Designing a minibinder against ribosomal protein bS18-alanine N-acetyltransferase

The site on this Bacillota enzyme, [ribosomal protein bS18]-alanine N-acetyltransferase, mixes exposed hydrophobic side chains with arginines and glutamates across its strands and loops. A binder has to cover the greasy surface without stranding the neighboring charges away from water or a partner.

Target sequence: MNYRLTPMERAHLPQAAELERQCFSDPWTEAQLAGELDNELLSLSAAVGEDGTVLGYAEVRVILDEGTLERIAVAPRYRRQGIAEALLDAYIQYGREHLAFLTLEVRAGNAPAIALYEKLGFREVGRRKNYYRAEHEDALLMTVEFDRHG

Starting binder, 92 residues: MSLEEAAGKFSPSQLRDFARVLIYFLPKEVRVEVGLPAPGMDLKAMVEYYEKSPKLQPYKEVILKVAEVFIRLGGKYKSSEEFVEEVEKALQ

Here is the predicted structure of the unmutated complex.
Amino acid sequence: MNYRLTPMERAHLPQAAELERQCFSDPWTEAQLAGELDNELLSLSAAVGEDGTVLGYAEVRVILDEGTLERIAVAPRYRRQGIAEALLDAYIQYGREHLAFLTLEVRAGNAPAIALYEKLGFREVGRRKNYYRAEHEDALLMTVEFDRHG
Amino acid sequence: MSLEEAAGKFSPSQLRDFARVLIYFLPKEVRVEVGLPAPGMDLKAMVEYYEKSPKLQPYKEVILKVAEVFIRLGGKYKSSEEFVEEVEKALQ
């Protein structure tokens, strides 16, 4: 499906909440997502099909020159079409110009996500034991640095 | 407003802001010790959790001062620069 990346808007929230339920064991609610849109430190981007379908979204928090990928979700039906990579690549391009690094946390057992992040230049820098209690899983901290080799 | 009085007054999004600004003021080698809020966790619980970490013990004053500024700002700011500048003033 053809799609474009666009800033997330309130009209996208019902579908983003559905993506949350499809993608996560502890999904964010529509009300929580609305709160994310109201937070000045966050950038939310959506992949939206020509028919208005929200295929995926991502959220990055920026504190000065430090970025954090807080959430990324792609609808199961639209996976393996490069949507997650496109969302991330947009933030990596922003990071090359504006950030010292971009960091994220991911379940240690999420091999497809880890492989994608490694492909994009992220590397493991830490681990939180049993952080995802429902899954009994560690969180990996992964980071890509932009300015350290100036 | 004290940490006790502020407990339960902030959304998960605001609590993540607090954690990420705190991380900014910490040395890189201890940043992994700053966990993000678990569901149902409030500001008081987060600060208590950080204070119990052996690696974060030397930074108790920083943790409390960032929390104090966050509370004073009401978890709302026009930019990350505003929050960071207020913490820098408070740490002096």

Every structure and outcome here is a computed prediction, untested by experiment. Mutations always refer to the binder. Each candidate is built on and compared with the current lead, initially the starting design.

1. D17A makes predicted binding much weaker. In the binder's first helix, Asp17 forms a salt bridge with target Arg61, hydrogen-bonds to Asn39 and rests against Leu41. Alanine can make neither polar interaction, which probably explains why no reliable complex emerges.

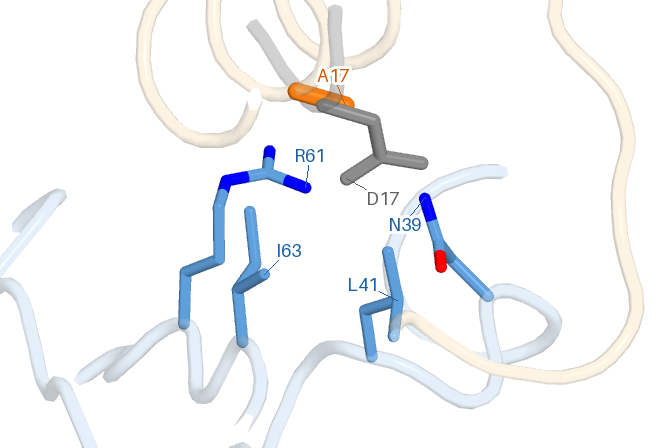
D17A beside target Asn39, Leu41 and Arg61, with the old side chain gray, the new one orange and target residues blue. Each close-up shows one of several predicted models, with close polar atoms joined by dashes; only those that persist from model to model count as bonds in the text.

2. K28F+R31Y is predicted to bind much more tightly and becomes the current lead. These loop positions give up salt bridges to target Glu145 and Glu66, respectively. Instead, Phe28 lies against target Val125, and Tyr31 covers target Phe101, Thr103 and Leu141. Burying this largely nonpolar strand surface appears to outweigh both ion pairs and a lost backbone hydrogen bond from binder Val34 to target Arg128. The gain belongs to the pair of mutations.

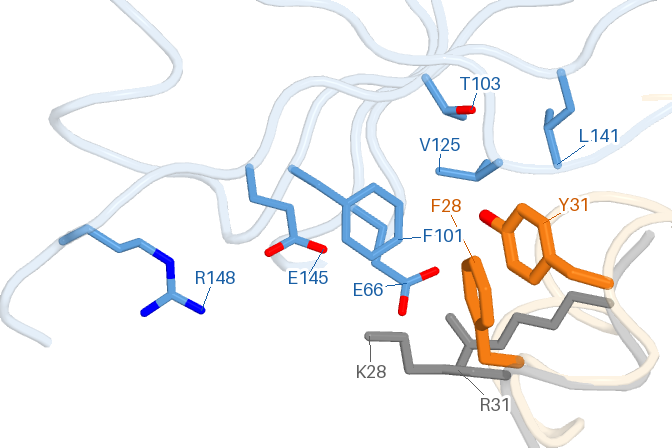
K28F+R31Y with target Glu66, Phe101, Thr103, Val125, Leu141 and Glu145.

3. D17Y+Y24W is far inferior by the score. It removes the Asp17 salt bridge and enlarges Tyr24, which reaches from the first helix to target Ile63, Leu64 and Glu66. The binder can no longer be placed with confidence. Losing the aspartate may be enough, as D17A suggests, so tryptophan's own effect is unknown.

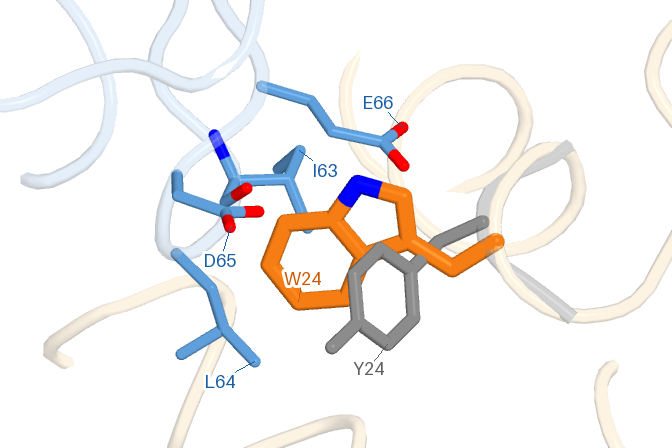
Y24W, overlaid on the earlier design's pose, with target Ile63, Leu64, Asp65 and Glu66.

4. With V21Y, predicted binding is weaker. Val21, in the first helix, touches target Ile63, and tyrosine reaches Leu41 as well. Binder Phe28 gains contacts too, but binder Arg20 loses its packing against target Ile63, and Tyr31 leaves target Phe101. The larger ring may disturb its neighbors' fit.

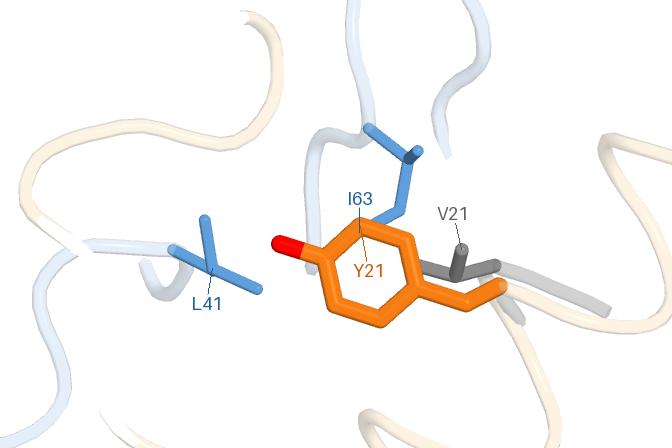
V21Y next to target Leu41 and Ile63.

5. V32L leaves predicted binding about the same and is not kept. In the binder's loop, valine touches target Gly126 and Arg128, and leucine adds Arg127 and Leu141. However, this position's backbone hydrogen bond to Arg128 disappears, as does one between binder Ser13 and target Arg61. Gains and losses plausibly cancel.

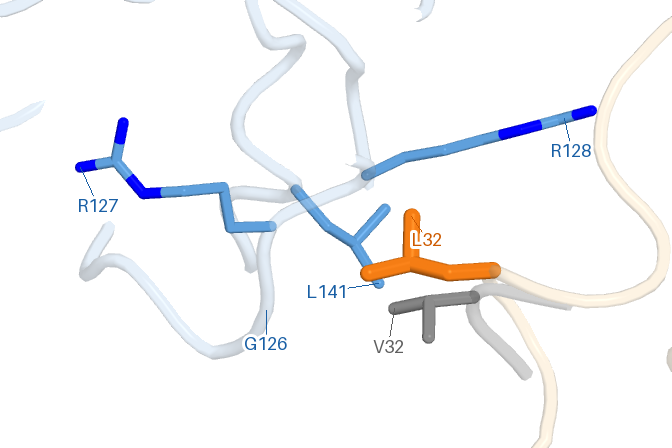
V32L among target Gly126, Arg127, Arg128 and Leu141.

6. I23Q is superior by the score and joins the current lead. Neither residue at this first-helix position makes a lasting target contact, so direct interactions do not explain the gain. Elsewhere, binder Phe28 adds target Phe101 and Thr143, while binder Tyr31 leaves target Leu141 and hydrogen-bonds to Glu66. Glutamine may act indirectly, by changing how the loop settles.

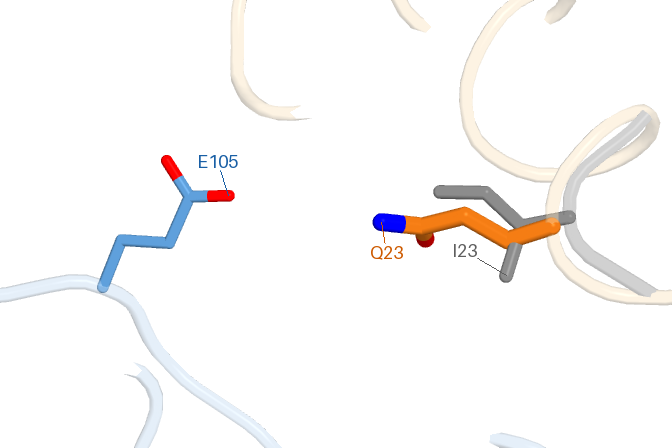
I23Q shown with target Glu105.

7. The F28A candidate is predicted to bind more weakly. The loop's phenyl ring spans target Phe101, Val125 and Thr143, whereas alanine keeps no consistent contact. Binder Tyr31 also stops packing against target Glu66. This single mutation suggests that the ring itself contributes by covering the hydrophobic patch.

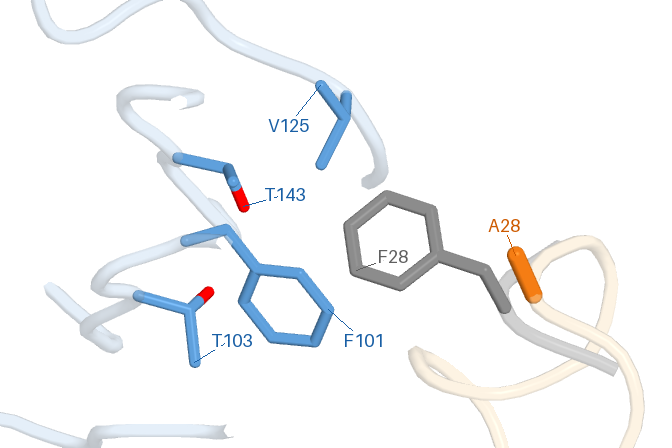
F28A with target Phe101, Thr103, Val125 and Thr143.

8. Predicted binding is much weaker for F28P+S80V, and no dependable binding mode is found. Proline removes the aromatic ring and constrains the loop. In the fourth helix, Ser80 nestles against target Leu41 and Ile63 and hydrogen-bonds to the Leu64 backbone, a bond valine's side chain cannot make. Either mutation could be responsible, or both.

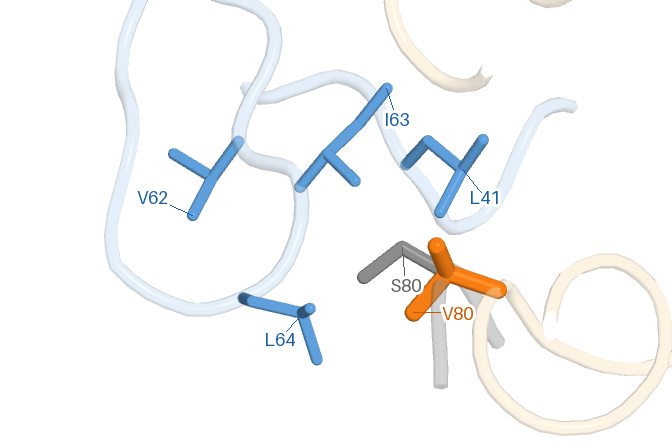
S80V beside target Leu41, Val62, Ile63 and Leu64.

9. R16Y+V84L is far inferior by the score. Arg16, in the first helix, lies against target Trp28 and pairs with Glu36, while tyrosine touches only target Arg61. In the fourth helix, Leu84 keeps valine's contact with target Leu64 and adds Ile63. The lost salt bridge is a plausible cause, though crowding by leucine cannot be excluded.

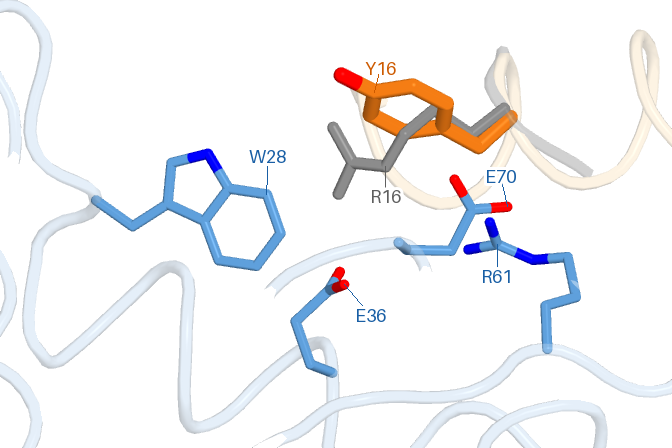
R16Y amid target Trp28, Glu36, Arg61 and Glu70.

10. Y31R+V84L is predicted to bind much more weakly. Arg31 restores the salt bridge to target Glu66 but gives up tyrosine's packing against Glu66 and Phe101. Binder Glu33 and Tyr49 also lose contacts with target Arg128. This fits a preference for an aromatic residue at position 31, but Leu84, again touching target Ile63 and Leu64, could account for the drop in both candidates that carry it.

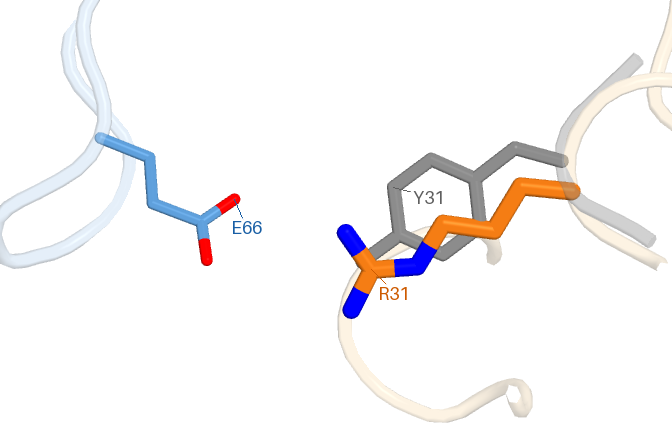
Y31R with target Glu66, the old binder overlaid on the new pose.

11. D17E leaves predicted binding much weaker. Glutamate retains the salt bridge to target Arg61 and the contact with Leu41, but loses the hydrogen bond to Asn39. Hydrogen bonds around target Arg128 also rearrange. Charge alone seems insufficient here: one extra methylene probably prevents the carboxylate from serving both polar partners.

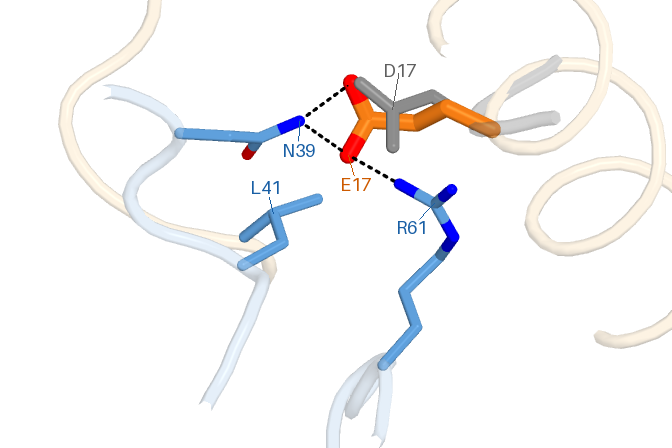
D17E with target Asn39, Leu41 and Arg61.

12. By the score, R16Q+Y24K is far inferior. Gln16 hydrogen-bonds to target Arg61 but loses arginine's contacts with target Trp28 and Glu36. Lys24 forms salt bridges with target Asp65 and Glu66 while giving up Ile63, and binder Arg20 gains a bridge to target Glu105. The new ion pairs apparently cannot repay the losses, though the two mutations' effects are not separated.

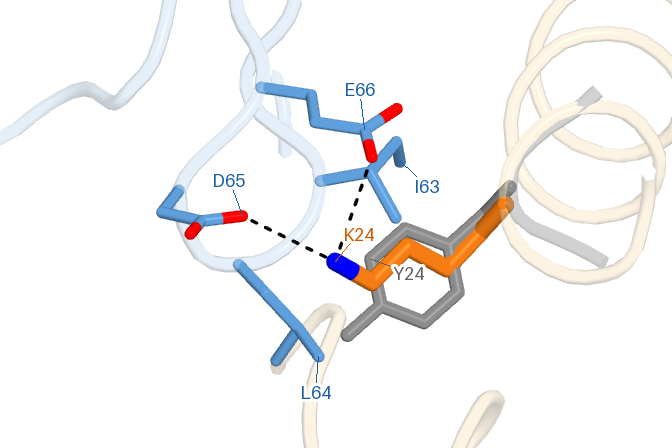
Y24K alongside target Ile63, Leu64, Asp65 and Glu66.

13. For E33L+K78L, predicted binding is much weaker, and the binder's placement becomes uncertain. Both positions lie in loops. Glu33 makes a backbone hydrogen bond to target Arg128, and Lys78 only grazes target Glu40. These modest contacts do not readily explain so large a drop, but replacing charged side chains with greasy ones may alter the loops.

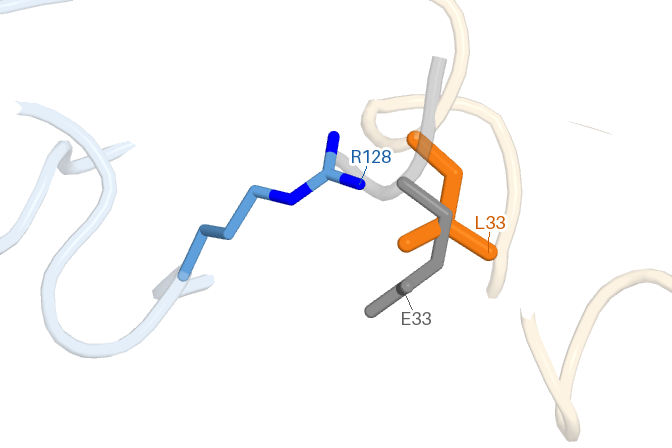
E33L, overlaid on the earlier design's pose, with target Arg128.

14. S80L is predicted to bind far more weakly, with no convincing docked arrangement. Leucine lacks the hydroxyl that bonds to the backbone of target Leu64, and it needs more room beside Leu41 and Ile63. Despite its hydrophobic neighbors, this position seems to suit a small polar residue, consistent with the candidate containing S80V.

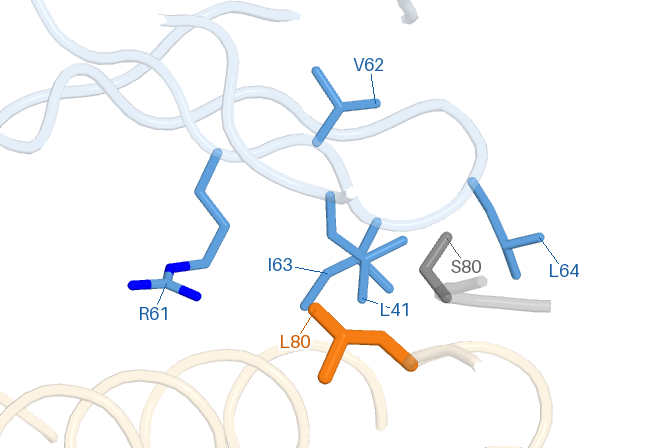
S80L with target Leu41, Arg61, Val62, Ile63 and Leu64.

15. L36R leaves predicted binding essentially unchanged and is not kept. This loop position retains its backbone hydrogen bond to target Tyr131, and arginine adds a salt bridge and a backbone hydrogen bond to target Glu105. The cost of stripping water from the charges may offset those additions.

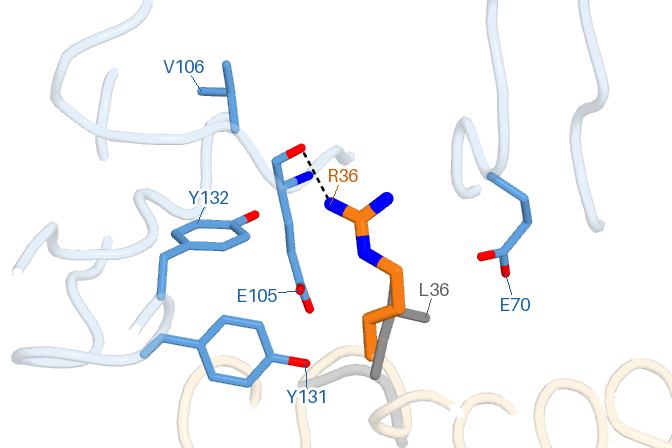
L36R near target Glu70, Glu105 and Tyr131.

The best design overall is candidate 6, which carries I23Q+K28F+R31Y. It has a confidently modelled interface and is predicted to bind much more tightly than the start.

Final sequence: MSLEEAAGKFSPSQLRDFARVLQYFLPFEVYVEVGLPAPGMDLKAMVEYYEKSPKLQPYKEVILKVAEVFIRLGGKYKSSEEFVEEVEKALQ

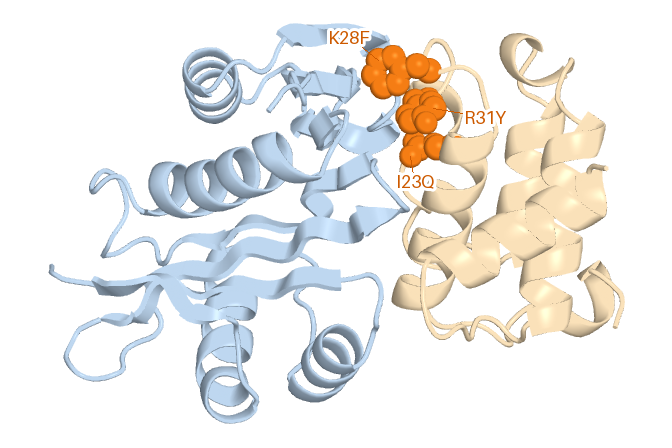
The final complex, with the target pale blue, the binder pale orange and side chains that differ from the start as orange spheres.

The predictions favor a binder whose first helix matches the target's polar groups closely. Binder position 17 needs aspartate's charge and short reach to engage target Asn39 and Arg61. Nearby, binder Ser13 and Arg16 meet target Glu36, and binder Arg20 pairs with target Glu70. Against target Leu41, Ile63 and Leu64, the favored binder presents a compact Val21 and a small, hydrogen-bonding Ser80. It also retains Tyr24 and Val84, although these, like Arg16, are varied only in double mutants.

In the binder's loop, the predictions favor Phe28 over the target's Phe101 and Val125 patch, probably supported by Tyr31 and, indirectly, by Gln23 in the preceding helix. Binder positions 32 and 36 tolerate leucine and arginine, respectively, without benefit. The changes to avoid are replacing Asp17, adding bulk at positions 21 or 80, and removing the ring at 28. Extra salt bridges alone should not be expected to strengthen binding.